# Minibinder interface with SiaC

The target is SiaC, the bacterial modulator of the biofilm formation regulator SiaD.

Target sequence: SYPENSYELFGQVIDWVERFLADGQRPLELDLRLLYLNTSSIKAMMDILDLLEEAHQGGRPVSLRWHYDRRNERVAELAEEFREDCSFPFAIPAHDE

Starting binder: RRIRVYFTIVEDEDRVYVVLIIKYENGKGRKVRFEFELELRSDDDDERYRITLRGAEADDEEDIEVLAEALPKFLSSIDELFNRARERLERKK

The predicted pose of the binder on its target:
């Protein structure tokens, strides 16, 4: 197996988002409904958040909703750490499912 | 190893959206699901995009390899089809 397969997967999403953000100034909402993040996914998510922050600093309205299952508070704790470095609207909604 | 891909485009007067669902049954009999949704909504002066990523991220590297190999081809297809639908929506305005 390849040690960076998770990062390669999200890297393709990152490249798509970057190209998509270059398409003007339309507002973008990102909804994440991920159950678990491993170490490679954490790095990729940091890259996505950096792209959103750059777009925000450039004037594009961006926002993020990071959904988590209330039974797994570790996801919320991680999302809160990511939020500390972001200046765009960043919500962490809890769900009872 | 079996990968099933579900793909659909919906066009309404005020929106275009694409849904891609990848289902994969790994060698342990577990089903892995990844869902990607991209929506362009254009109501009067309120044009916005929404990207939704949903799924259980697997810790099994085999599952991740399968998804990583499959995803780029379908993302390219979504890009092409969505852009054509977007152009039609903009012409209606």
């Amino acid at each position: 197996s390849y040690p960076e397969n998770s990062y390669e997967l999200f890297g393709q999403v990152i490249d798509w988002v970057e190209r998509f953000l270059a398409d003007g100034q339309r507002p973008l909402e990102l909804d994440l409904r991920l159950l678990y993040l491993n170490t490679s996914s954490i790095k990729a998510m940091m890259d996505i958040l950096d792209l959103l922050e750059e777009a925000h600093q450039g004037g594009r309205p961006v926002s993020l909703r990071w959904h988590y299952d209330r039974r797994n508070e570790r996801v919320a704790e991680l999302a809160e750490e990511f939020r500390e470095d972001c200046s765009f609207p960043f919500a962490i909604p809890a769900h009872d499912e | 190893r079996r990968i099933r891909v579900y793909f659909t485009i919906v066009e309404d007067e005020d929106r275009v959206y694409v849904v891609l669902i990848i289902k994969y049954e790994n060698g342990k009999g577990r089903k892995v699901r990844f869902e990607f949704e991209l929506e362009l909504r254009s109501d009067d002066d309120d044009e916005r995009y929404r990207i939704t990523l949903r799924g259980a991220e697997a810790d099994d590297e085999e599952d991740i390899e399968v998804l990583a190999e499959a995803l780029p081809k379908f993302l390219s297809s979504i890009d092409e089809l969505f852009n054509r639908a977007r152009e039609r929506l903009e012409r209606k305005k």

All structures and outcomes here are unverified predictions from a structural model, not measurements.

## The paired strand and its neighbours

The first trial, L53->I/L67->F, is predicted to leave the binder looser than the starting design, which remains the reference. Binder L53 normally pairs its backbone with target D31 and R33 and packs on target L32, while binder L67 rests against target L9. The variant has no reliable pose, so a poor fit of the branched isoleucine or the larger ring is only a guess.

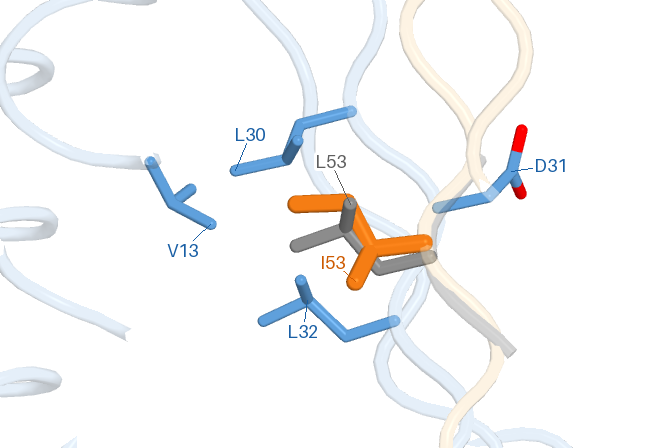
Binder L53->I near target V13, L30, D31 and L32, with the old side chain gray, the new one orange and target residues blue. Here and below, any dashes link polar atoms that lie close in one sampled model; a bond that most other predictions lack is treated as absent in the text.

In simulations of the complex, E57->N/E61->Q is predicted to bind more favorably and becomes the reference. Both binder glutamates only graze the target, at Y36 and N5 respectively. N57 makes no lasting contact, but Q61 hydrogen-bonds to the backbone of target Y2. Shedding negative charge may also help against this acidic target, although binder R48 loses its salt bridge to target E29.

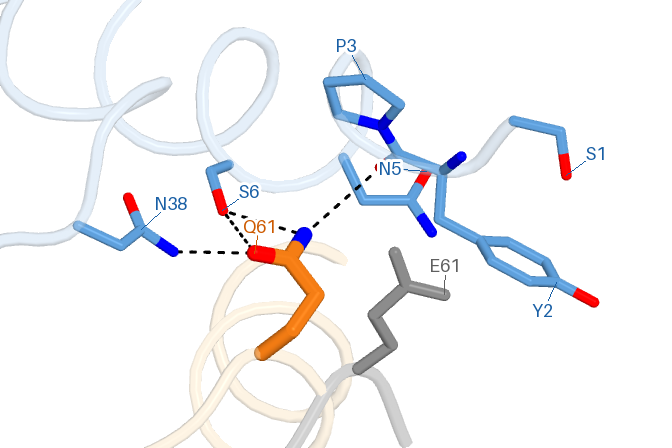
Binder E61->Q near target Y2, P3, N5 and S6.

L38->I/L71->R is predicted to disfavor binding strongly and is dropped. In the reference, binder L38 lies against target W16 and F20, and binder L71 started out on target L9. The model cannot place the variant with confidence. Arginine may suit these nonpolar surroundings poorly, but its effect cannot be separated from the isoleucine's.

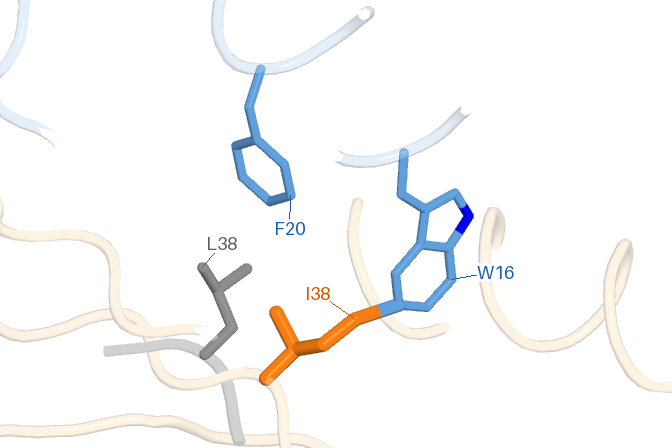
Binder L38->I beside target W16 and F20.

## Around target R26 and along the strand edge

According to the prediction, Y49->D/D59->K makes the binder better at holding the target, and both substitutions are carried forward. Binder D49 keeps the tyrosine's backbone pairing with target P27 and E29 and its packing on target F20 and R26. It also forms a salt bridge to that arginine, while binder E47 loses its own. In a binder loop, K59 only brushes target Y36, where the aspartate packed. The new charge pair is a plausible, though not isolated, source of the gain.

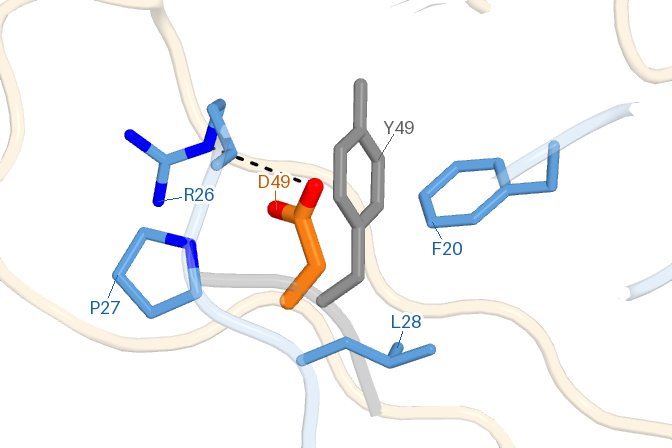
Binder Y49->D among target F20, R26, P27 and L28.

The D43->E/L53->A variant is expected to associate with the target far less readily, so the reference stands. Binder D43 has only a marginal loop contact with target R26, whereas binder L53 packs on target V13 and L32. No dependable pose emerges, but alanine is probably too short to fill the leucine's place.

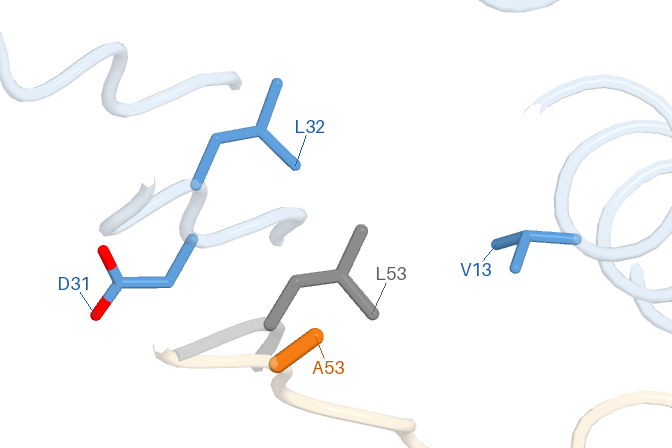
Binder L53->A, laid onto the earlier design's pose, near target V13, D31 and L32.

Variant R1->P/R48->K/R54->G/G55->F is predicted to be tighter and takes over as the reference. On the paired strand, binder F55 adds packing on target L9 and F10, where glycine had no side chain to offer, and bonds to the backbone of target L35 as well as R33. Binder G54 removes a positive charge that sat close to target R33. Binder K48 still packs on target P27 and now reaches target E29 with a salt bridge and S63 with a hydrogen bond. Binder position 1 stays clear of the target. Added burial and reduced repulsion could both contribute.

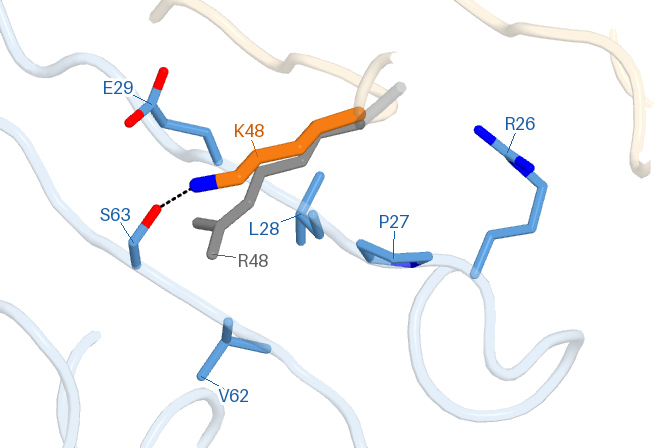
Binder R48->K near target P27, E29 and S63.

When simulated with the target, F34->Q/R50->Q/L67->F/F82->A shows much less favorable computed binding and is discarded. In the reference, binder F34 packs on target L9 and V13, L67 on target L9, and F82 on target F20, while binder R50 forms salt bridges with target E29 and D31. The variant's placement is uncertain, but giving up aromatic packing and charge pairing together is probably costly.

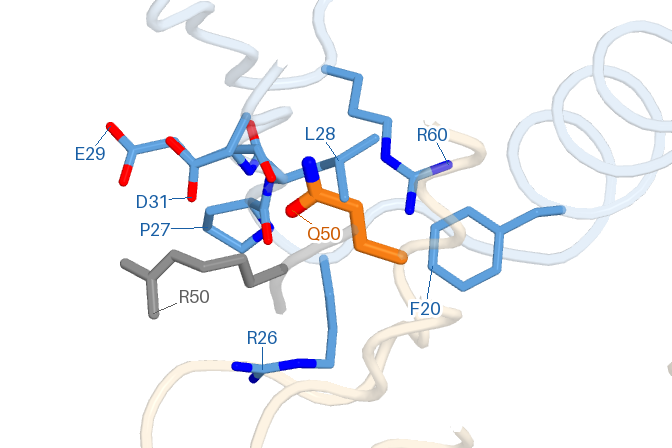
Binder R50->Q, laid onto the earlier design's pose, near target E29 and D31.

On the paired strand, D49->N/A56->E sharply disfavors predicted binding and is not kept. Binder N49 retains the backbone pairing and packs on target F20, but it cannot form the aspartate's salt bridge with target R26. Binder D43 picks up a bridge instead, while binder S42 and E47 lose their backbone hydrogen bonds to that arginine. Binder E56 packs on target L35 as alanine did. The result suggests that the charge at 49 matters, though the added glutamate may share responsibility.

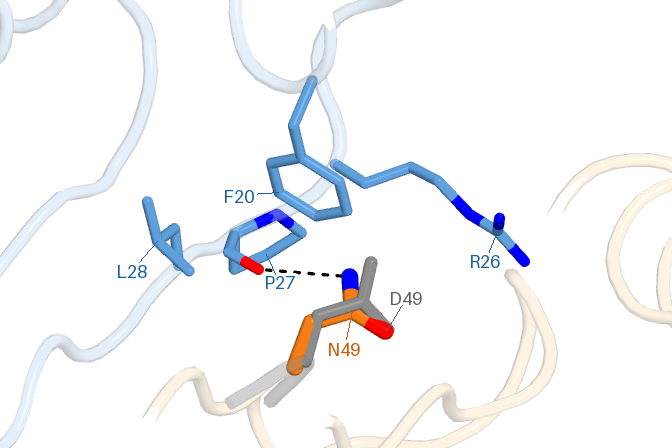
Binder D49->N among target F20, R26, P27 and L28.

## The binder helix and flanking loops

The model predicts that D43->E/L75->Y/I78->Y/R86->Y makes the binder far worse at holding the target, leaving the reference unchanged. Binder Y75 and Y78 keep the helix's packing on target W16. Y75 trades contact with target Q12 for hydrogen bonds to target D15 and R19, and Y78 also packs on that arginine. However, Y86 loses the old contacts with target D23, E43 loses a backbone hydrogen bond to target R26, and binder L38 comes off target W16. The bulky rings may displace the surrounding interface.

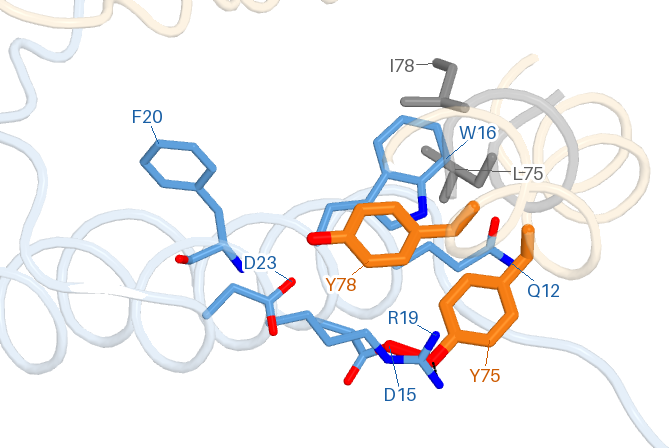
Binder L75->Y/I78->Y facing target Q12, D15, W16 and R19.

With A56->V/A68->D, the partners are predicted to associate less readily, and the pair is set aside. Binder V56 packs on target L35 just as alanine does. On the helix, D68 still touches target L9 but loses the alanine's packing on target E8 and its backbone hydrogen bond to target Q12. A carboxylate so near a target glutamate may be unwelcome.

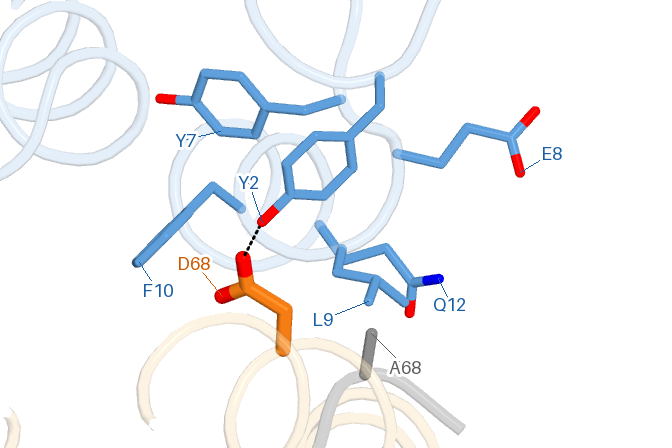
Binder A68->D near target E8, L9 and Q12.

Variant D45->G/L67->R is modelled as far looser and is dropped. In the reference, the backbone of binder D45 hydrogen-bonds to target R26, and binder L67 packs on target L9. The variant yields no trustworthy pose. Glycine may loosen the loop, and arginine may be a poor substitute in a nonpolar contact.

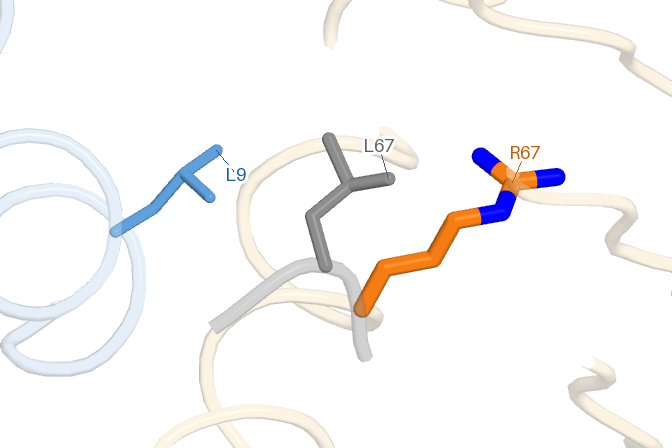
Binder L67->R beside target L9.

In simulations, K48->Q/L53->E/K59->R/A68->V is predicted to bind far less favorably, so the reference is retained. Binder L53 normally nests against target V13, L30 and L32, making a buried glutamate an obvious suspect. Glutamine also cannot keep binder K48's salt bridge with target E29, and the other substitutions alter side chains that pack on target Y36 (binder position 59) and target E8 and L9 (binder position 68). With no settled pose, these effects remain unresolved.

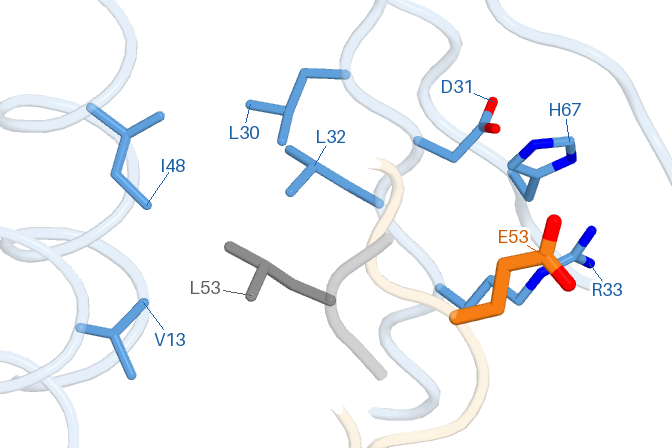
Binder L53->E, laid onto the earlier design's pose, near target V13, L30, L32 and I48.

## The nonpolar face from target F20 to L9

L40->K/D49->H is computed to disfavor binding heavily and is not adopted. Lysine puts a charge where binder L40 packs on target F20, and histidine removes the acid that pairs binder position 49 with target R26. Either could explain the outcome, since the model finds no convincing arrangement to inspect.

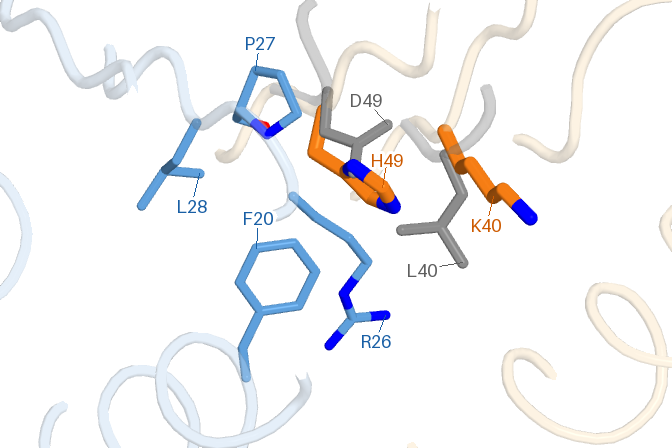
Binder D49->H/L40->K near target F20, R26, P27 and L28.

The prediction has A56->Y/I64->R holding the target better, and it becomes the reference. Binder Y56 extends the alanine's packing on target L35 to target R33. On the helix, binder R64 keeps the isoleucine's contact with target L9 and also reaches F10, while binder F55 gains target V13. Arginine's long aliphatic stem can cover nonpolar surface while leaving its charge exposed, which may be why it is accepted here.

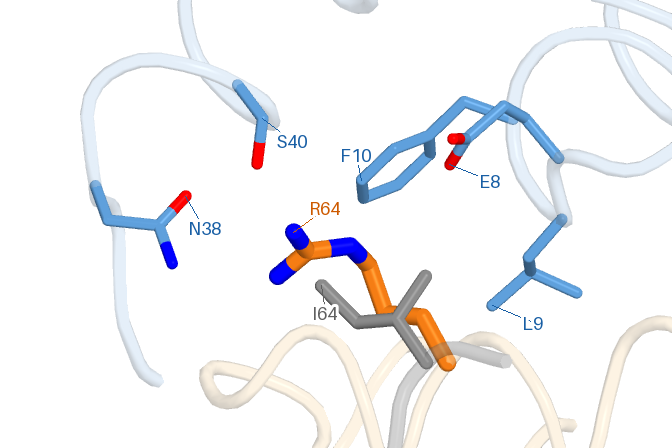
Binder I64->R near target E8, L9 and F10.

The F36->L/A58->I variant is predicted to associate more readily and is adopted as the reference. Binder L36 preserves the phenylalanine's packing on target W16. In the loop after the paired strand, binder I58 reaches target L9, where alanine had no steady contact. Binder N57 also settles on target Y36, though binder F55 leaves target L9 and Y56 leaves target L35. The extra nonpolar reach at 58 is a plausible benefit, but it is not tested alone.

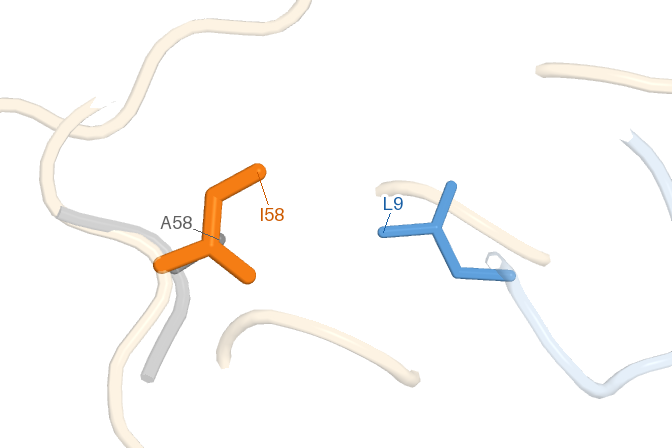
Binder A58->I beside target L9.

Variant L38->H/A68->G is modelled as roughly on par with the reference, which stays. Binder H38 keeps the leucine's contact with target F20 but not W16. Binder G68 keeps the backbone hydrogen bond to target Q12 but gives up packing on target E8 and L9. New packing elsewhere, including binder F55 on target L9, may offset these losses.

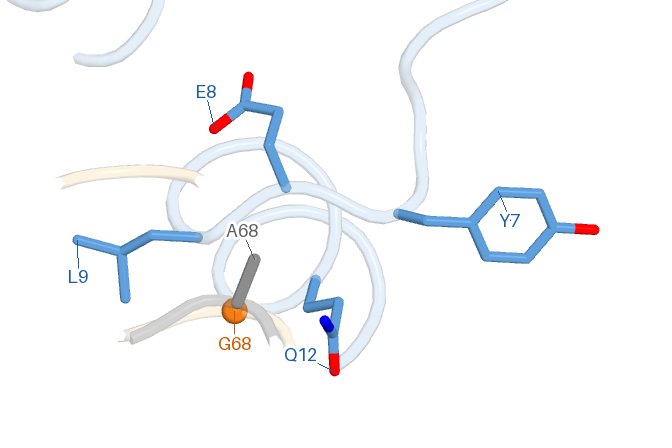
Binder A68->G near target E8, L9 and Q12.

In the simulated complex, E47->F/K93->H is expected to bind about as favorably as the reference and is not carried forward. Binder F47 loses the glutamate's backbone hydrogen bond to target R26 and makes no lasting contact of its own. Binder position 93 stays off the target with either residue. Both sites appear peripheral.

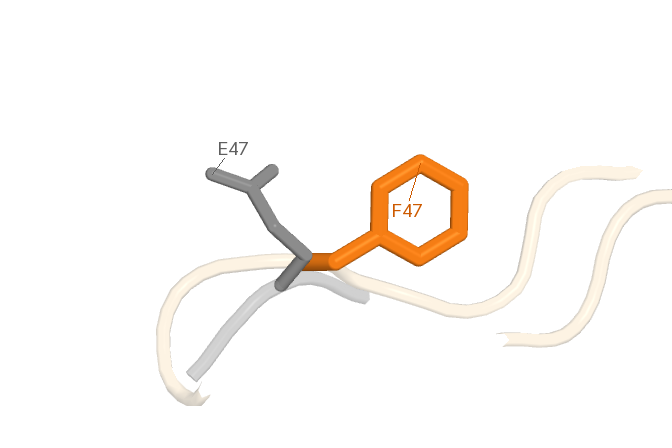
Binder E47->F, with no target residue close enough to be drawn.

## What the predictions favor

The best design is the reference reached with F36->L/A58->I. It has a confidently modelled interface and is predicted to bind far better than the start.

Final binder: PRIRVYFTIVEDEDRVYVVLIIKYENGKGRKVRFELELELRSDDDDEKDRITLGFYNIKDQEDREVLAEALPKFLSSIDELFNRARERLERKK

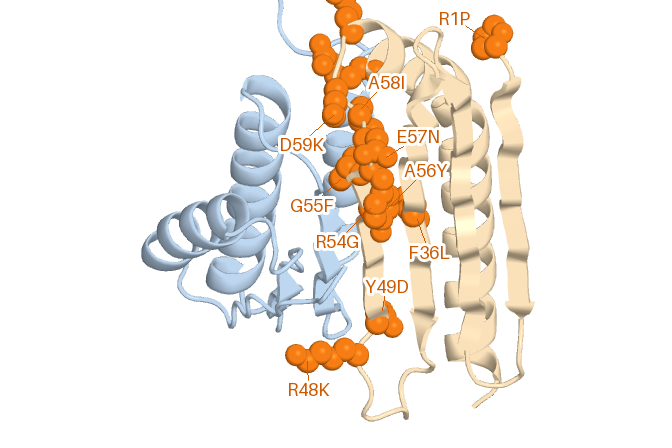
The whole final complex, with the target pale blue, the binder pale orange and side chains that differ from the start as orange spheres.

The predictions favor a binder strand whose residues 49, 51, 53 and 55 pair with the target backbone from P27 to L35. Behind that pairing, they favor nonpolar side chains: binder I51 on target W16, F20, L28 and L30, L53 on target V13 and L32, and an aromatic F55 on target F10, V13, L34 and M45. Binder F34, L36, L38, L40, L75, I78 and F82 cover the target helix from V13 to F20, while I58, L67 and a small A68 meet target L9. Long or aromatic side chains suit the rim at binder 56 and 64.

Around this core, the favored charges are complementary: binder D49 with target R26, R50 with target E29 and D31, D79 with target R19, and R86 with target D23.

Since substitutions always come in groups, the cautions are inferences. The predictions argue against replacing binder L53 or L67, losing the acid at 49, putting charges at 40, 68 or 71, and crowding the binder helix with tyrosines.